Researcher: The target is tubulin-specific chaperone A from the Colletotrichum acutatum species complex: MASNQQKQPLTDAQTLMSQCDTIIDATLSFLEAEKQKVYKNINVKSLENDLVTQKILFGFCKTAYEERRAGSRNSNEDNVLKMLEPVKVSLKKVQGELRALLQTDEDGALEEAEEKTEVAFDELAGSVEKLRDILPSP

The starting design is a 63-residue minibinder: MTEERIERFKEEIKILKQIEERLDALPKESDYKSGERSKPLAKEYVKEYIEYLEKQIEELEKQ

Structure prediction before any mutation:
């Protein structure tokens, strides 16, 4: 919940970024629980590492946004919001595909579930890169 | 004050170096090609930001 605990109003971009963080953290918690299970053909730790990498990259986007706001520069709010929406959509897709993947109980269905998960991760990586493109490093 | 800003930047560099160590400690293996691209990209961003902060410290120390 991105609500104001100390009466610090959040921008729409900050709210959407908080929603993305919630999805990331919920998905990582799910993967942490699943690591305690034995999976024959699925490397849960590798999937967790892929999501952690995206979390770090997304974190740099948030830092860049906050620095632009703090510097009294045009933070490009409308474009940031436009690029954040695909990040949220792709995060929800990764979450859903990971849950489906780890519930798959047939070898044939496993191959299809792995491909769907790969597409979801590719979409996430692409959407984070596009957000970074409009929030360049100082 | 200028010295306070320098110390804040130095703290940020310390945190970034810790993130860099975490990235280096991650296994290279990945099930997906996006992971193979994203890890080097994250390392590049960390180095880029550290260099930026170091330059900011140099400019402040010249004052």
């Amino acid at each position: 919940m991105a609500s104001n605990q100390q009466k610090q109003p959040l921008t729409d971009a900050q709210t959407l970024m908080s929603q993305c963080d919630t999805i990331i953290d919920a998905t990582l918690s799910f993967l942490e629980a699943e690591k305690q299970k034995v999976y024959k053909n699925i490397n849960v730790k590798s999937l967790e590492n892929d999501l952690v990498t995206q979390k770090i990259l997304f974190g740099f986007c948030k830092t860049a946004y906050e620095e632009r706001r703090a510097g009294s520069r045009n933070s490009n709010e409308d474009n940031v919001l436009k690029m954040l929406e695909p990040v949220k959509v792709s995060l929800k897709k990764v979450q859903g595909e990971l849950r489906a993947l780890l519930q798959t109980d047939e070898d044939g269905a496993l191959e299809e579930a792995e491909e769907k998960t790969e597409v979801a991760f590719d979409e996430l990586a692409g959407s984070v890169e596009k957000l970074r493109d409009i929030l360049p490093s100082p | 004050m200028t010295e306070e800003r320098i110390e804040r930047f130095k703290e940020e560099i310390k945190i970034l170096k810790q993130i860099e160590e975490r990235l280096d400690a991650l296994p290279k293996e990945s099930d997906y090609k996006s992971g193979e691209r994203s890890k080097p990209l994250a390392k590049e961003y960390v180095k880029e930001y550290i260099e930026y902060l170091e330059k900011q410290i140099e400019e402040l120390e010249k004052q």

Where does it sit?

Modeller: Against a mostly helical surface of the target. Hydrophobic L47, I56, L57, F60 and F121 lie among acidic D50, E67, E118, D122 and E129, with R132 and the terminal loop residues S137 and P138 toward one end. The binder meets them with two helices and the loop between. All structures and binding effects here are computed, and only experiments could confirm them.

Researcher: What does E29Q do? This binder loop glutamate only grazes target S46.

Modeller: Predicted affinity is essentially unchanged. Q29 makes no lasting target contact, so the charge here probably matters little. A few contacts appear elsewhere, but the starting design remains the parent, the best design so far and the basis for the next mutation.

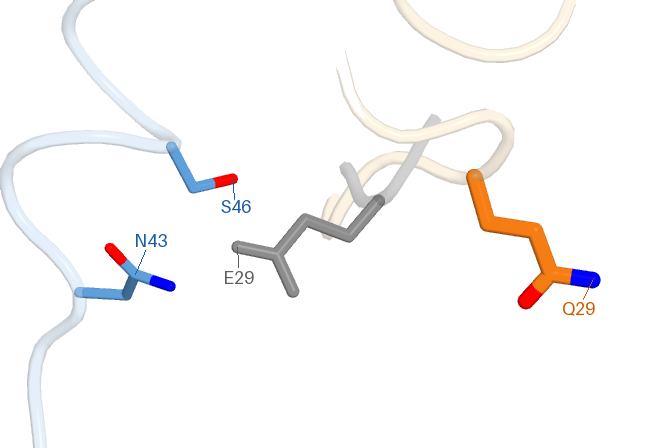
Binder mutation E29Q near target N43 and S46, with the old side chain gray, the new one orange and target residues blue. Throughout, dashed lines are the polar contacts of just the one model drawn; the text goes by what most predictions agree on, which may be fewer bonds.

Researcher: And Y45P? The tyrosine, in the binder's second helix, rests on target L57, F60 and R132.

Modeller: It is predicted to destabilize the complex, and no reliable pose emerges. Proline lacks the backbone NH that a helix needs and offers little packing surface, so it probably disturbs both helix and contact. Y45 stays.

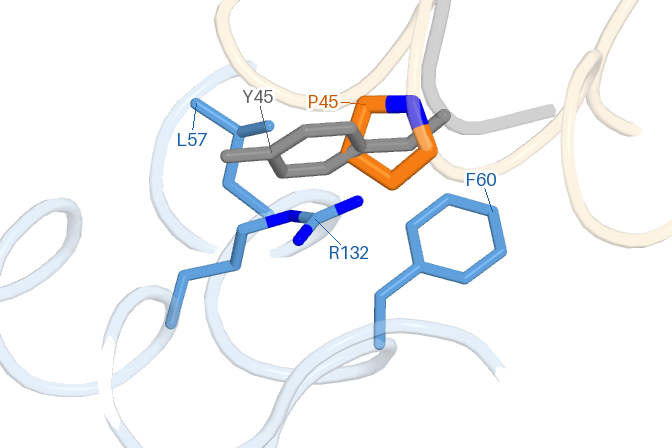
Y45P laid onto the parent's pose, with target L57, F60 and R132.

Researcher: One turn along, binder Y49 lies against target T63, E67 and P138 and hydrogen-bonds to E67. How does Y49W fare?

Modeller: The modelled interface improves. W49 keeps that packing, adds target F60, A64 and S137, and hydrogen-bonds to S137 instead of E67. The larger indole seems to span the space between the target's helix and its tail. This becomes the parent.

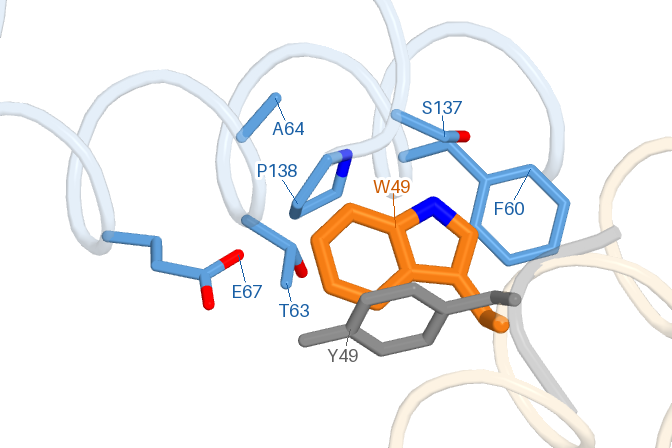
Y49W with target F60, T63, A64, E67, S137 and P138.

Researcher: In the binder's loop, L26 touches target N49. What about L26F?

Modeller: Predicted affinity rises, and the mutation is carried forward. F26 still meets N49 and also reaches target V52, so the ring probably buries more nonpolar surface.

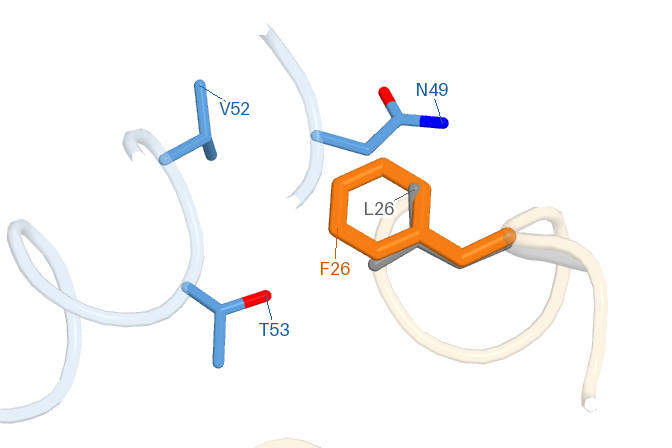
L26F with target N49, V52 and T53.

Researcher: V46A shortens a side chain in the binder's second helix that leans on target F60. What follows?

Modeller: It is predicted to stabilize the complex, so A46 joins the parent. Alanine still contacts F60, and the contacts alone do not explain the gain. It may relieve crowding, and it generally suits a helix better than β-branched valine.

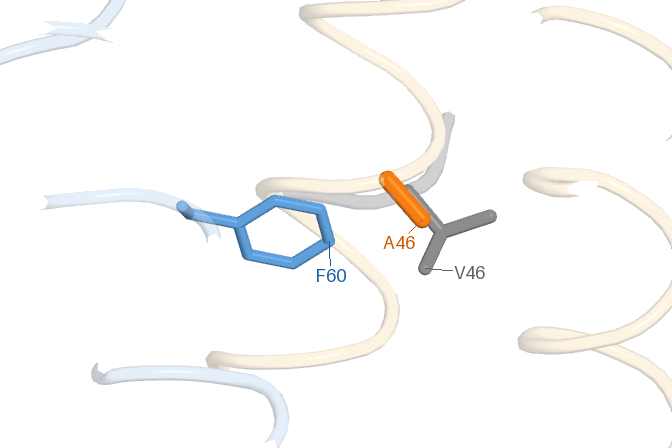
V46A with target F60.

Researcher: Binder S38, in the same helix, hydrogen-bonds to target Q54. What happens with S38M?

Modeller: The modelled interface deteriorates sharply. Methionine reaches target L57, A125 and E129 but gives up the hydrogen bond, while binder R37 loses its packing on E129 and W49 its packing on target E67. The position seems to suit a small polar group better than a long nonpolar one. The parent keeps serine.

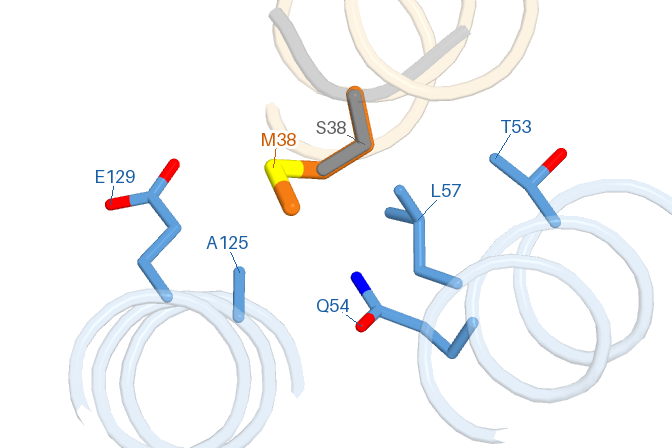
S38M with target T53, Q54, L57, A125 and E129.

Researcher: And A42V, where the binder's helical alanine sits against target L57?

Modeller: Predicted affinity falls steeply, so A42 stays. Valine touches target I56, L57 and F60, but contacts shift elsewhere, and the binder's R22 and L23 come off target V52 and I56. The extra bulk probably wedges the surfaces out of register. A side chain can touch more residues and still fit worse.

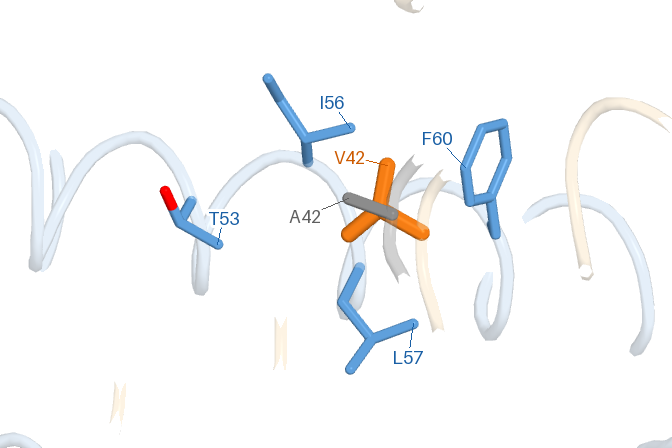
A42V with target T53, I56, L57 and F60.

Researcher: Near the start of that helix, binder S34 only brushes target F121, D122 and A125. What does S34L do?

Modeller: It is predicted to destabilize the complex severely and is dropped. Leucine settles on F121, but binder Y32 loses target T117 and F121, and binder R37 loses its salt bridge to D122. Binder D31 and Y32 pick up target N43 and S46, suggesting that the leucine displaces the adjoining loop.

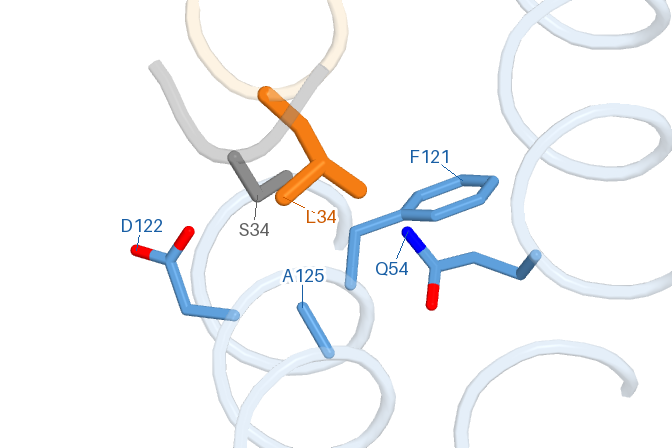
S34L with target Q54, F121, D122 and A125.

Researcher: Binder Y32, in that loop, nestles against target L47, T117, E118 and F121. How about Y32N?

Modeller: The modelled interface deteriorates greatly. Asparagine leaves all four and hydrogen-bonds to target D50, while binder S30 loses its own bond to D50. A short polar side chain probably cannot cover the hydrophobic L47 and F121. The parent retains Y32.

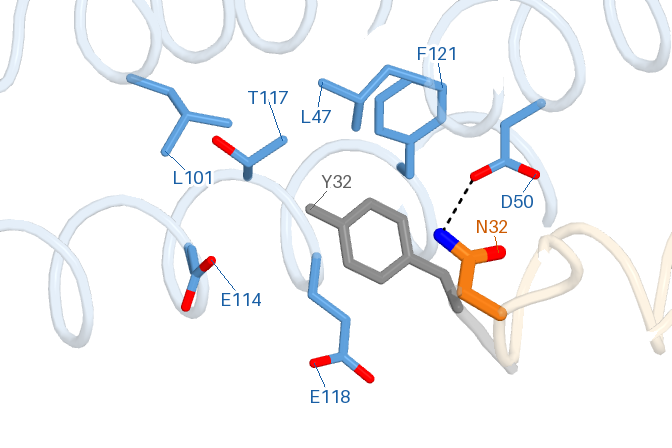
Y32N with target L47, D50, L101, E114, T117, E118 and F121.

Researcher: Its binder neighbour K33 makes only glancing contact with target E118. What comes of K33H?

Modeller: Predicted affinity falls, and lysine stays. Histidine is just as loosely in touch with E118, but the salt bridge from binder R37 to target D122 disappears. Since histidine is mostly neutral, the cost may lie in losing positive charge beside an acidic surface.

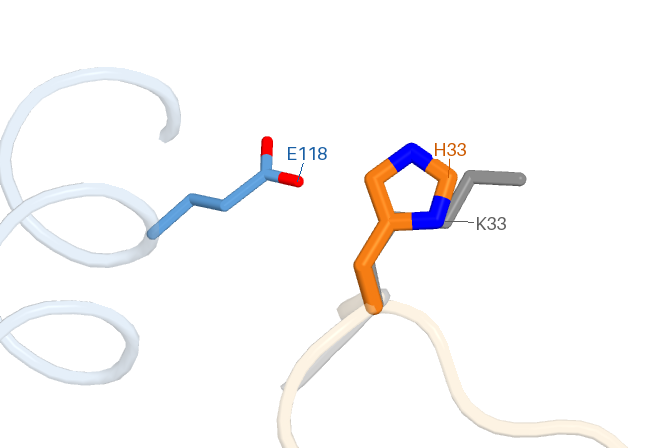
K33H with target E118.

Researcher: Farther down the binder's second helix, Y52 lies on target P138. And with Y52G?

Modeller: The mutation is predicted to destabilize the complex and is not kept. Glycine holds no stable contact with the target. Losing the ring against the proline probably hurts, and glycine may also loosen the helix.

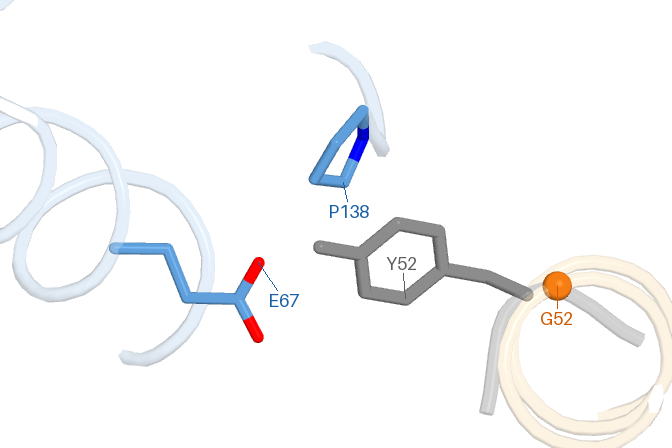
Y52G with target E67 and P138.

Researcher: Back at binder Y45, which covers target L57, F60 and R132, what does Y45I give?

Modeller: The modelled interface is about as good as before, and the parent stands. Isoleucine keeps F60 and R132, while binder L41 takes up the contact with L57. A ring seems dispensable if the replacement is hydrophobic and compatible with the helix, which also fits the proline result.

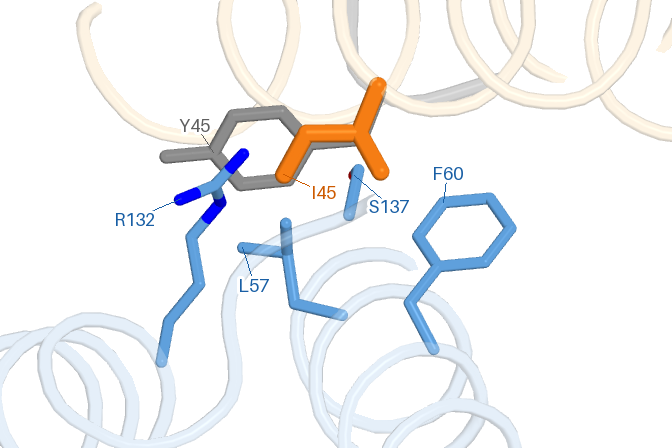
Y45I with target L57, F60, R132 and S137.

Researcher: What about Y52W, enlarging the binder ring that meets target P138?

Modeller: Predicted affinity holds level, so tyrosine remains. Tryptophan keeps P138 and adds target E67. Taken with the glycine result, this suggests that covering the proline is useful and either ring will do.

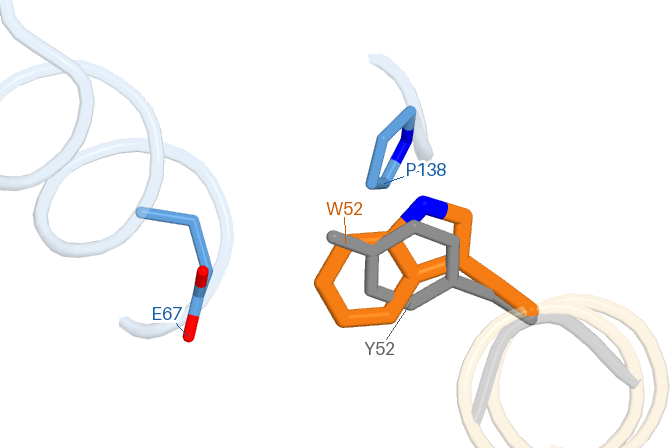
Y52W with target E67 and P138.

Researcher: Binder W49 contacts target F60, T63, A64, E67, S137 and P138, with a hydrogen bond to S137. How does W49L compare?

Modeller: Predicted affinity falls a long way, and W49 stays. Leucine retains only F60. Binder A46 also loses F60, and binder E48 its hydrogen bond to S137. Hydrophobicity alone seems insufficient: tyrosine and tryptophan both reach the target's tail, and leucine does not.

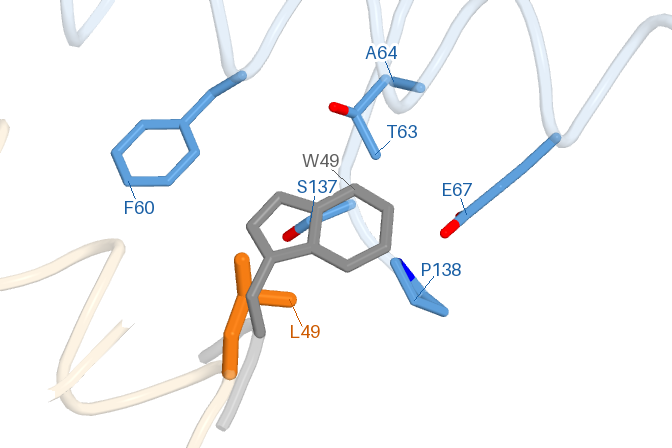
W49L with target F60, T63, A64, E67, S137 and P138.

Researcher: Binder L53, a turn farther along, has no persistent contact with the target. What is the effect of L53R?

Modeller: The modelled interface improves, making this the new parent. Arginine forms a salt bridge with target E67, and binder Q56 gains a hydrogen bond to the same glutamate. The long, positive side chain probably helps by reaching a charge that leucine cannot engage.

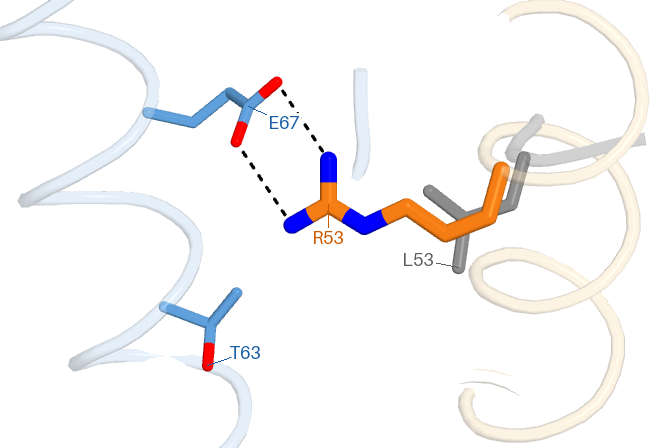
L53R with target T63 and E67.

Researcher: What does Y32L do to the binder loop's hold on target L47, T117, E118 and F121?

Modeller: It is predicted to leave the complex about as stable, and Y32 is retained. Leucine keeps L47, E118 and F121 and trades T117 for target D50, while binder K33 gains a backbone hydrogen bond to E118. Set beside asparagine, this points to hydrophobic coverage as the requirement.

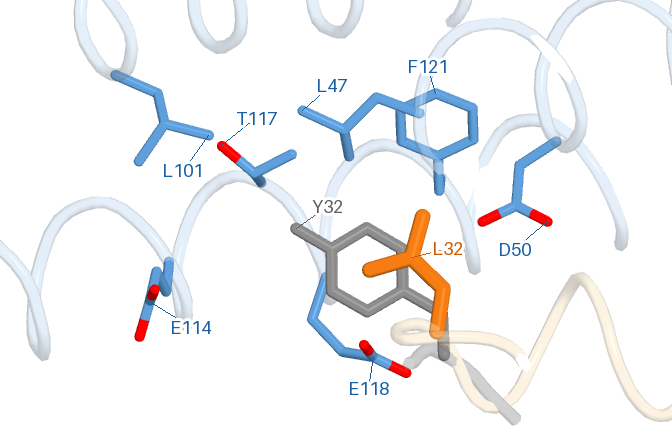
Y32L with target L47, D50, L101, E114, T117, E118 and F121.

Researcher: And S38M on the parent that now carries R53? The binder's serine still hydrogen-bonds to target Q54.

Modeller: Predicted affinity falls again, though less steeply, so serine stays. Methionine makes the same contacts with target L57, A125 and E129, and binder R37 again stops packing on E129. That R37 contact also vanishes with the neutral Y45I and Y32L, so the lost hydrogen bond or added bulk is the likelier cause.

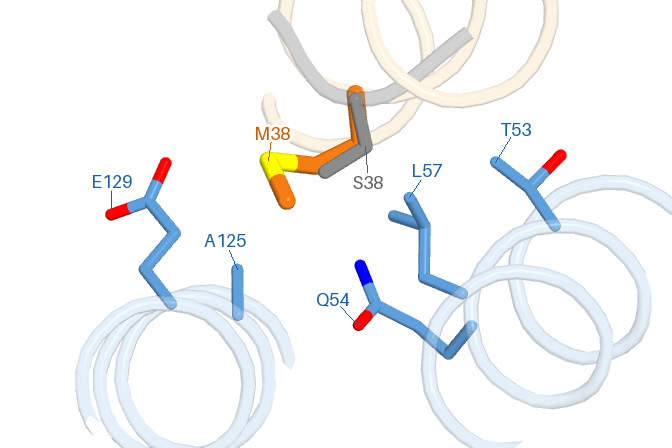
S38M in the R53 parent, with target T53, Q54, L57, A125 and E129.

Researcher: Binder L41, in the second helix, just skims target L57. What about L41F?

Modeller: The modelled interface shows no real change, and the parent is unaltered. Phenylalanine only brushes target L57 and E129, so the ring apparently finds little to bury itself against.

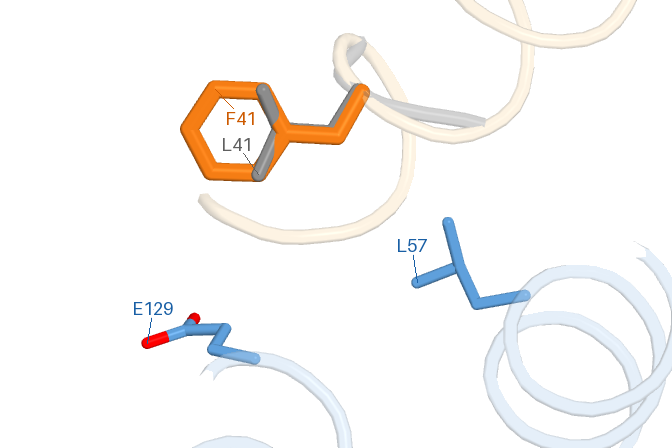
L41F with target L57 and E129.

Researcher: Binder S34 lightly touches target Q54, F121, D122 and A125 in this parent. What happens with S34G?

Modeller: It is predicted to destabilize the complex strongly and is not adopted. Glycine makes a backbone hydrogen bond to D122, but packing shifts along the helix: binder Y45 leaves target L57, and binder E48 leaves target S137. With both leucine and glycine faring badly, serine may help set the shape of the helix start, though the contacts do not establish that.

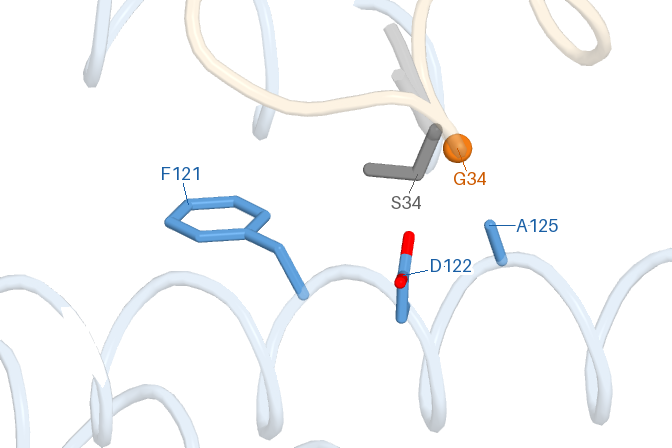
S34G with target F121, D122 and A125.

Researcher: Which design is best overall?

Modeller: The one carrying L26F/V46A/Y49W/L53R. Its predicted affinity is far above that of the starting design, and its interface is modelled with confidence. Its sequence is: MTEERIERFKEEIKILKQIEERLDAFPKESDYKSGERSKPLAKEYAKEWIEYREKQIEELEKQ

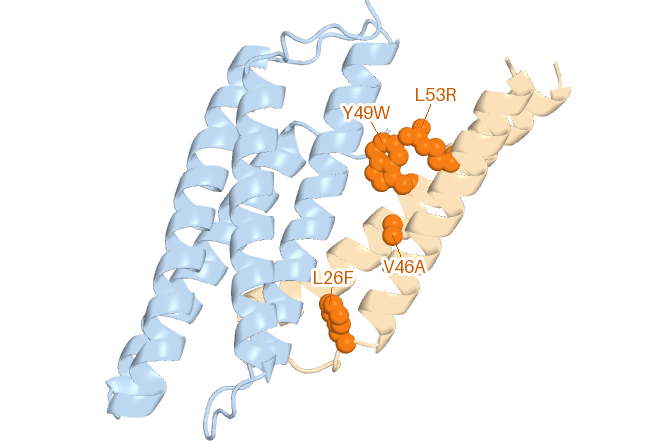
The whole final complex, with the target pale blue, the binder pale orange and side chains that differ from the start as orange spheres.

Researcher: What does this target want from a binder?

Modeller: The predictions favor hydrophobic side chains sized to their places. Binder position 49 does best with tryptophan, linking the target's F60 region to S137 and P138. Binder 32 takes tyrosine or leucine against target L47 and F121, and binder 45 takes tyrosine or isoleucine against target F60 and R132. Rings suit binder 26, over target V52, and binder 52, over target P138. At binder 42 and 46, facing target L57 and F60, alanine is preferred to valine.

Around that core, the predictions favor positive charge toward the target's acids, with binder R53 at E67 and binder K33 near E118. The final model also pairs binder R37 with target D122 and E129, and binder K39 with target D50. Serine is favored at binder 34, and at 38, where it bonds to target Q54.

The binder changes to avoid, on these predictions, are added bulk at 34, 38 or 42, glycine at 34 or 52, proline at 45, a short polar residue at 32, and a side chain at 49 too small to reach the target's tail.